# Side-chain requirements of a minibinder against lysozyme

Target, lysozyme: MNKDKLREEIAEDEGCKFEIYLDHLGLPTYGIGHLVVEGDPEYGQPVGTSVDEERVRQVFNLDIAVTIEDCKILFDGFDDYPEECQHILANMMFNMGRPRLSKFVGMKSGIYAKDWNRAADEMVDSRWYDQVTNRAKRLVARMRALSEAE

Starting minibinder: MRKTPEEIIEEIERALPDLAASDDFEIEAEEEDDEVIKARVSFEKDGIRGELILFFDVEAPSQEEELSRREIDANGFEVPTGRGFRVKLLLER

Predicted structure:
Amino acid sequence: MNKDKLREEIAEDEGCKFEIYLDHLGLPTYGIGHLVVEGDPEYGQPVGTSVDEERVRQVFNLDIAVTIEDCKILFDGFDDYPEECQHILANMMFNMGRPRLSKFVGMKSGIYAKDWNRAADEMVDSRWYDQVTNRAKRLVARMRALSEAE
Amino acid sequence: MRKTPEEIIEEIERALPDLAASDDFEIEAEEEDDEVIKARVSFEKDGIRGELILFFDVEAPSQEEELSRREIDANGFEVPTGRGFRVKLLLER
Repeated sequence: MNKDKLREEIAEDEGCKFEIYLDHLGLPTYGIGHLVVEGDPEYGQPVGTSVDEERVRQVFNLDIAVTIEDCKILFDGFDDYPEECQHILANMMFNMGRPRLSKFVGMKSGIYAKDWNRAADEMVDSRWYDQVTNRAKRLVARMRALSEAE
Repeated sequence: MRKTPEEIIEEIERALPDLAASDDFEIEAEEEDDEVIKARVSFEKDGIRGELILFFDVEAPSQEEELSRREIDANGFEVPTGRGFRVKLLLER
């Protein structure tokens, strides 16, 4: 896994704001897609509260570390997957979290069998694909490309 | 100042004295990358084996007070919920 490349990809997909705002579900968020959690010093602070660059960087690095750990928990043998597969899964995990990604049992089966086209078909057959279409199309194309690289 | 894995281990031991006193208690910590330290706390409590996986920014201040804050998870275990780290609880069944 190339963590610098992963950070760049996820930051591009999420964007970055230096203040607390409400996401599309009405949940308090800041930085690079960081959902405010009870342990955060920002918990309970009003929308529009400034969050400096250093804090945004720190929480993003922690969120990435948690995302990678959740991938290892959910996908047996994750460390041995092709690097591109690791990056695809980490992007999806960052976007939706472990509870939602755990429902992709068909994709998981395809990955275990190294049937990358099956994994990609299962990604397409999802509500996630309909909800984040441009990101999902890019990730599906990257998953299919694994079948060509062997 | 940059934290070391050894400093994180000491902070965890001081913040979790009940777990630290158990015979099955074990901490491993390592730099996950240049900016994050990952700690794994293995324990057995009330007959259930578990792990706390903690992630710390290397530039964060001392975490001992933060680690002492607790929240009850869905399985009834007390889990640290401080401001300078992230935590996952894993249970073996």

The site centred on a lysozyme helix, where nonpolar Leu62, Ala65, Val66 and Ile73 lay among Gln58, Asn61, Glu69 and Asp70. The binder's strands covered this helix and reached target Lys3 and Arg7, while one binder loop met target Gly39 and Pro41. All structures and binding outcomes described here were computed, and none was measured.

## The sheet and its adjoining loop

The first step was Glu32Thr/Arg83Trp/Arg86Tyr. Binder Glu32 had paired with target Lys3, and binder Arg83 had rested on target Gly39 and Pro41. Binder Arg86 had bridged target Asp40 and Asp63 while covering target Leu62 and Val66. The variant was predicted to bind less avidly than the starting design. The pose shifted, and of the new residues only Trp83 held a steady contact, with target Pro41. The lost salt bridges were a plausible cause.

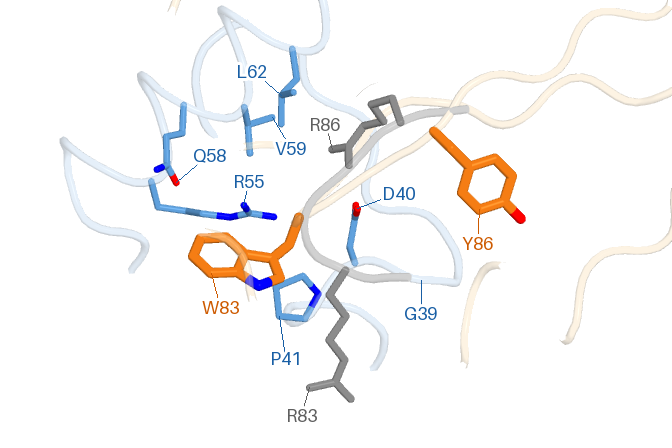
Arg86Tyr and Arg83Trp (old side chains gray, new orange), with target residues including Asp40, Pro41 and Leu62 in blue. Dashes in these pictures mark polar contacts in a single prediction; the text counts only contacts that most of the models share.

Thr81Leu/Gly82Asp/Gly84Ala replaced a threonine without steady contacts and two glycines that grazed target Gly39 and Leu62, respectively. The variant showed far poorer predicted binding. It could not be placed reliably, perhaps because the loop needed conformations that glycine adopts easily.

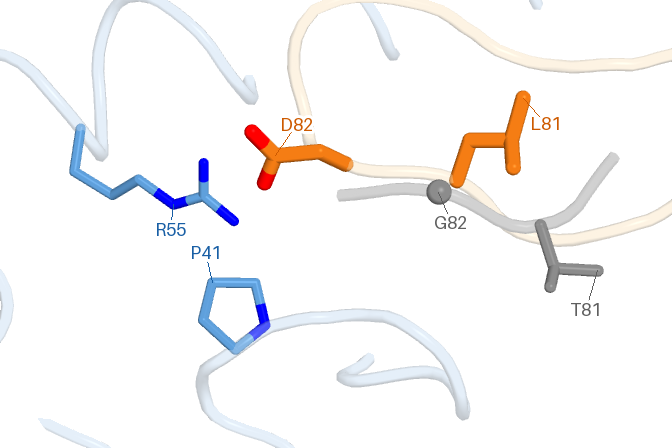
Thr81Leu and Gly82Asp, with target Pro41 and Arg55.

Val36Asp/Lys38Met/Arg40Glu altered the second strand, where the valine lay against target Asn61 and Leu62, the lysine paired with target Glu69, and the arginine brushed that glutamate. The modelled complex was much weaker. No dependable pose emerged, but placing carboxylates beside a leucine and a glutamate while removing a salt bridge was probably unfavorable.

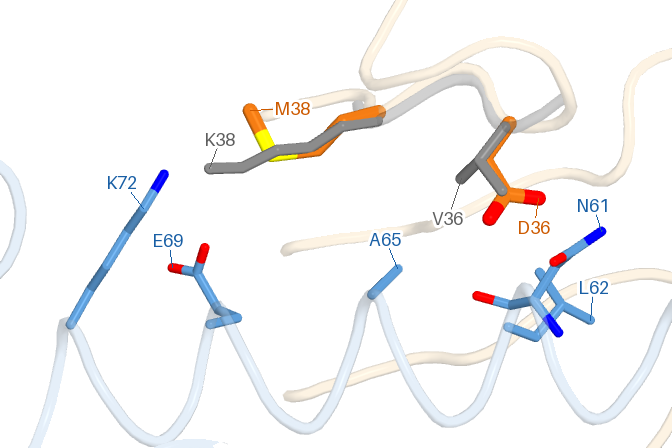
Lys38Met and Val36Asp laid onto the earlier pose, with target Asn61, Leu62 and Glu69.

In Glu31Gln/Val36Leu/Pro80Arg, only the valine had steady partners, target Asn61 and Leu62. Relative to the starting design, still the current lead, the variant lost predicted affinity. Binder Leu36 kept both contacts and binder Arg80 paired with target Asp63, but the pose shifted. Binder Asp57 lost its packing against target Gln58, and binder Arg86 its bridge to target Asp40, which may have outweighed the gain.

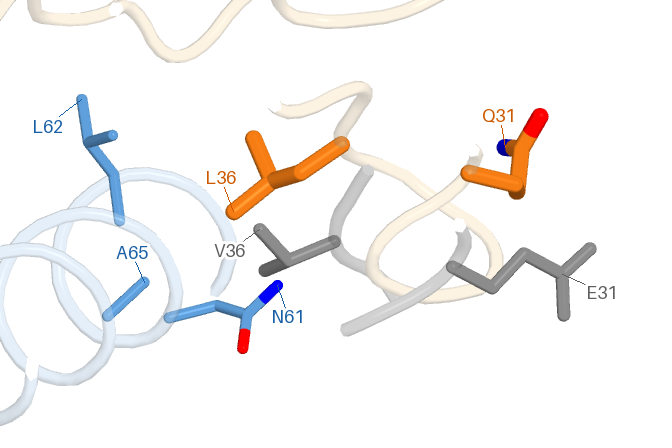
Val36Leu and Glu31Gln, with target Asn61, Leu62 and Ala65.

Glu59Asn/Thr81Asn/Gly84Asn changed three loop residues, of which only the glycine grazed the target, at Leu62. The substitutions appeared to enhance computed affinity, and the variant became the current lead. Binder Asn84 hydrogen-bonded to target Gln58, while the asparagines at 59 and 81 brushed target Arg57 and Gly39, respectively. The hydrogen bond offered an explanation, although its effect was not isolated.

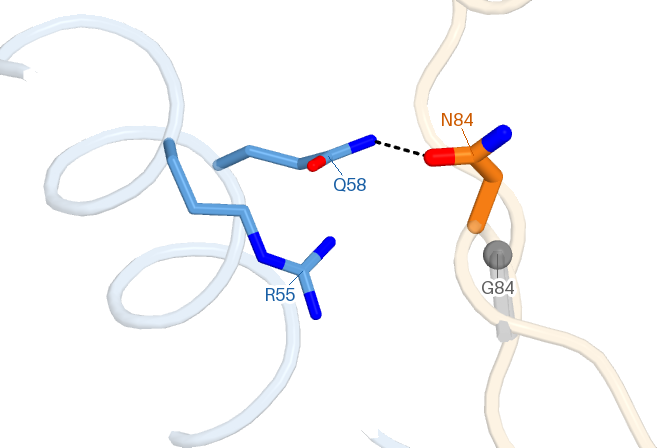
Gly84Asn, with target Arg55 and Gln58.

## Strands across the target helix

Lys38Arg/Ala39Val/Asn84Ala replaced the partners of target Glu69 and Gln58, along with an alanine lacking steady contacts. This binder was expected to bind far less avidly than the current lead. Its placement was uncertain. Both variants containing Ala84 had fared badly, suggesting that alanine suited this loop poorly, though neither tested it alone.

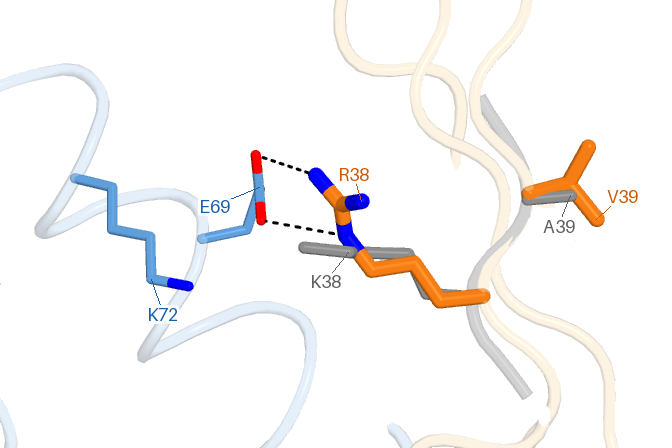
Lys38Arg and Ala39Val, with target Glu69 and Lys72.

Before Val36Met/Lys88Leu/Leu90Pro, the valine touched target Asn61, the lysine formed a salt bridge with target Asp70, and the leucine covered target Ile73. The variant showed poorer predicted binding. Binder Met36 met target Asn61 and Leu62, and binder Leu88 spread over target Val66, Glu69, Asp70 and Ile73. The proline retained target Ile73 and added a backbone hydrogen bond to target Arg98. These gains apparently did not repay the lost salt bridge and a lost hydrogen bond between binder Glu32 and target Lys3.

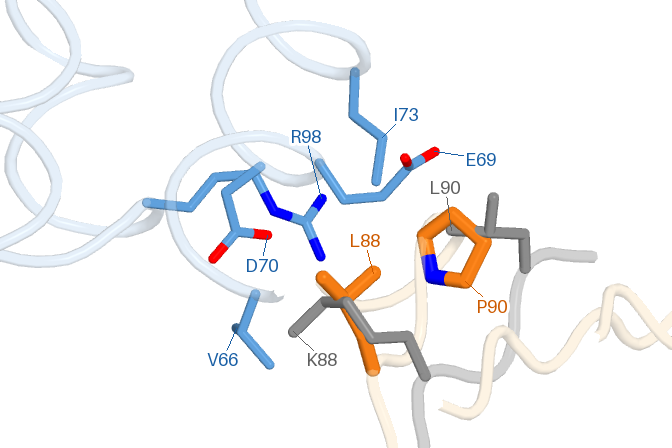
Lys88Leu and Leu90Pro, with target Asp70, Ile73 and Arg98.

Asp33His/Phe55Ile/Phe85Tyr involved, respectively, a salt bridge to target Arg7, a ring lying over target Ala65, Val66 and Glu69, and a glancing contact with target Leu62. With these substitutions, the predicted complex was much weaker. No pose was trustworthy, but isoleucine may have covered the helix less well than the broad ring.

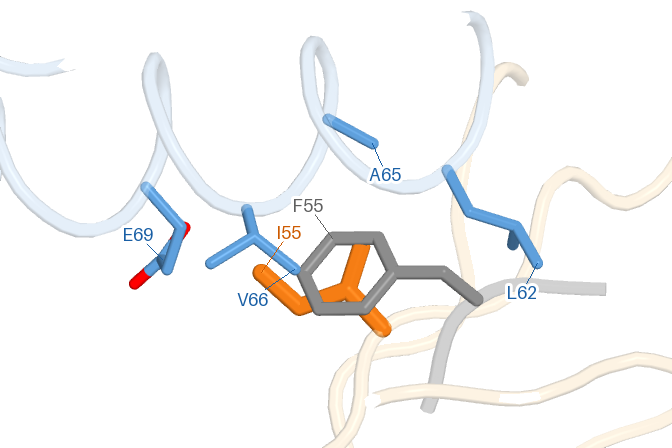
Phe55Ile, with target Leu62, Ala65, Val66 and Glu69.

## Positions outside the contact surface

Ala21Gly/Glu51Thr/Val58Lys changed helix, strand and loop residues that had no steady target contact. Compared with the current lead, the variant gained predicted affinity and was carried forward. The new residues also lacked steady contacts, so the interface did not explain the gain.

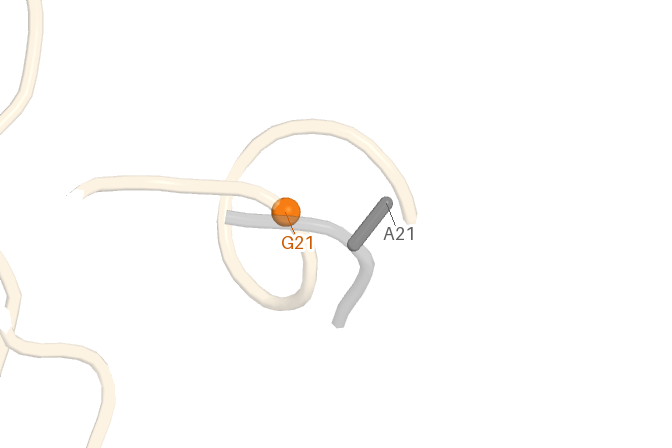
Ala21Gly, with no target residue near enough to draw.

Pro5Ala/Lys58Met/Arg70Val likewise involved positions without steady partners, in the first helix and two loops. It seemed to diminish computed affinity. None of the new residues engaged the target, and an added hydrogen bond between binder Asn84 and target Arg55 did not account for the decline.

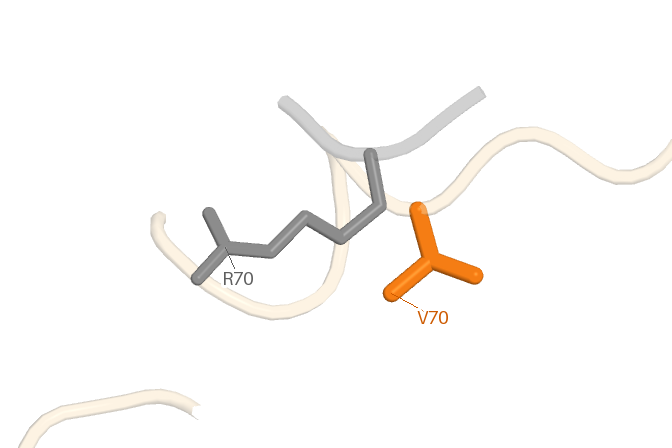
Arg70Val, with no target residue within drawing range.

## The centre and edges of the sheet

Asp33Leu/Ile53Phe/Asp57Ala replaced residues that respectively paired with target Arg7, leaned on target Glu69 and hydrogen-bonded to target Gln58. The variant was predicted to bind far less avidly than the current lead. It had no reliable pose, possibly because two polar contacts were removed while bulk was added.

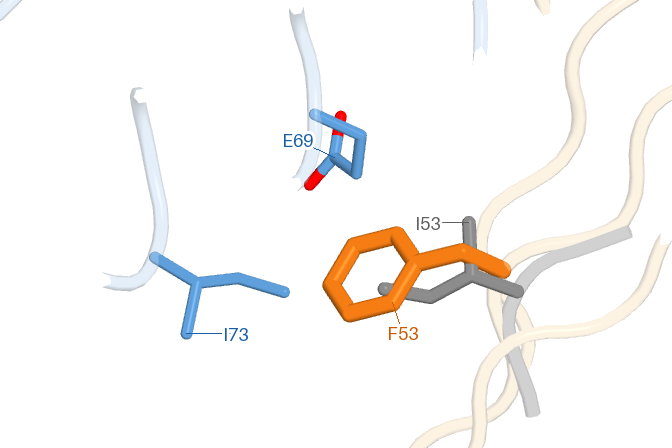
Ile53Phe, with target Glu69 and Ile73.

Asp33Met/Phe55Met/Leu90Tyr revisited the bridge to target Arg7, the ring over target Ala65, Val66 and Glu69, and the contact with target Ile73. The variant showed much poorer modelled binding. Binder Met33 lay against target Lys3, Arg7, Ile64 and Ile68, and the tyrosine retained target Ile73, but binder Met55 no longer reached target Glu69. Binder Glu32 also lost its salt bridge to target Lys3. Nonpolar packing apparently compensated poorly for the ion pairs and the ring.

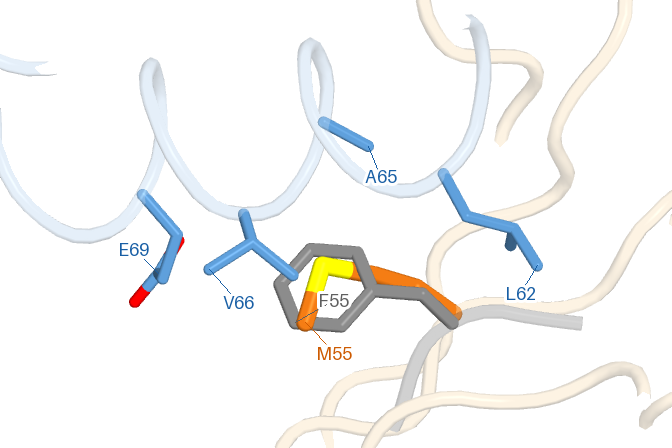
Phe55Met, with target Ala65, Val66 and Glu69.

Glu32Gln/Lys38Glu/Arg86Gly replaced the salt-bridge partners of target Lys3, Glu69 and Asp40. The computed complex was far weaker. Binder Glu38 now faced a like charge in target Glu69, the glutamine only brushed target Lys3 and Ala65, and the glycine scarcely reached target Leu62 and Val66. Lost charge complementarity and lost packing probably both contributed.

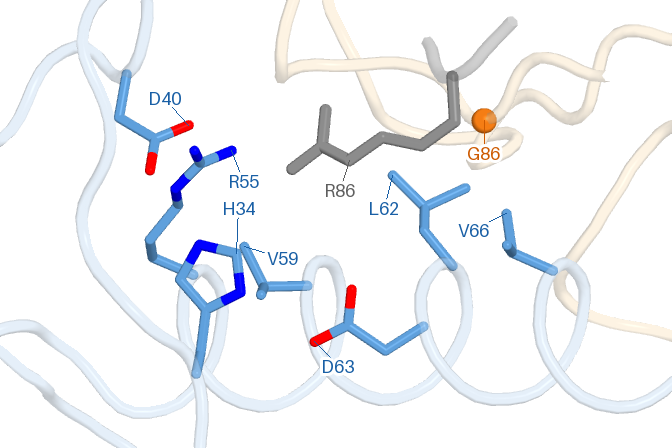
Arg86Gly, with target Asp40, Leu62, Asp63 and Val66.

## Contacts around the target loop and Gln58

Before Val36Ile/Asp57Glu/Arg83Val, the valine touched target Asn61 and Leu62, the aspartate hydrogen-bonded to target Gln58, and the arginine met target Pro41 and Arg55. Against the current lead, the variant showed a large loss of predicted affinity. Binder Ile36 additionally reached target Ala65, and binder Val83 kept the arginine's contacts. Binder Glu57 exchanged the hydrogen bond for a salt bridge with target Arg57. These modest differences did not readily explain so large a loss.

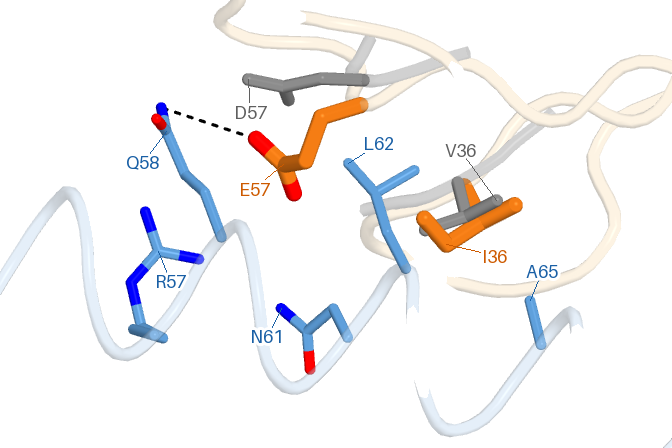
Val36Ile and Asp57Glu, with target Arg57, Gln58, Asn61 and Leu62.

Glu35Asn/Phe56Tyr/Asn81Lys replaced a glutamate resting on target Asn61, a phenylalanine grazing target Leu62, and an asparagine skimming target Val37 and Gly39. The substitutions appeared to enhance predicted affinity and were retained. The first two preserved their contacts, while binder Lys81 packed against target Glu38 and formed a salt bridge with it. This pairing plausibly helped, although it was not tested separately.

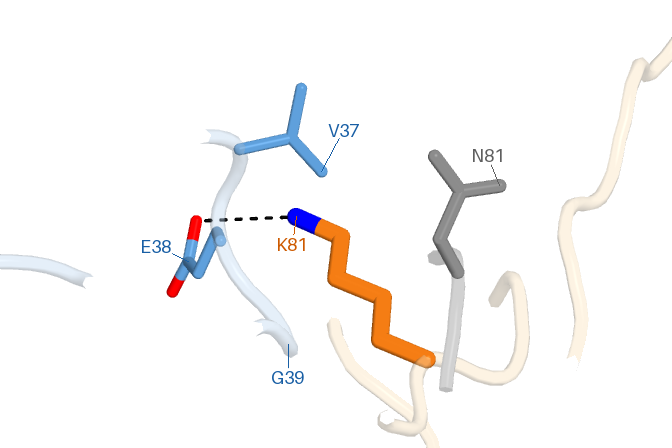
Asn81Lys, with target Val37, Glu38 and Gly39.

## The resulting interface

The best design carried Ala21Gly/Glu35Asn/Glu51Thr/Phe56Tyr/Val58Lys/Glu59Asn/Thr81Lys/Gly84Asn and was predicted to bind far better than the starting minibinder.

Its sequence was: MRKTPEEIIEEIERALPDLAGSDDFEIEAEEEDDNVIKARVSFEKDGIRGTLILFYDKNAPSQEEELSRREIDANGFEVPKGRNFRVKLLLER

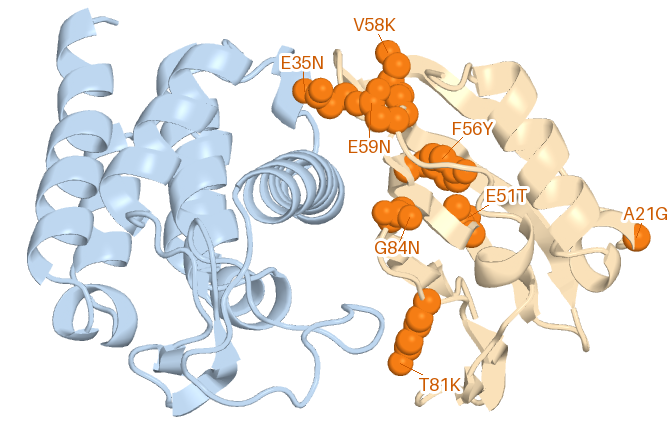
The final complex, with lysozyme pale blue, the binder pale orange and side chains differing from the start as orange spheres.

The predictions favored keeping the binder's nonpolar surface over the target helix: a compact Val36, an aromatic Phe55, and aliphatic Ile53 and Leu90, supported by the long side chain of Arg86. Around it they favored complementary charges, with binder Glu32 facing target Lys3, binder Lys38 and Arg40 facing target Glu69, binder Lys88 facing target Asp70, and binder Lys81 facing target Glu38. Short polar side chains, binder Asp57 and Asn84, suited target Gln58, while binder Arg83 lay along the target loop at Gly39 and Pro41.

The predictions disfavored variants that traded salt bridges for hydrophobic bulk, placed acids near target Glu69, replaced binder Val36 or Phe55, or put alanine at binder position 84. Because substitutions always came in groups, each of these preferences remained an inference.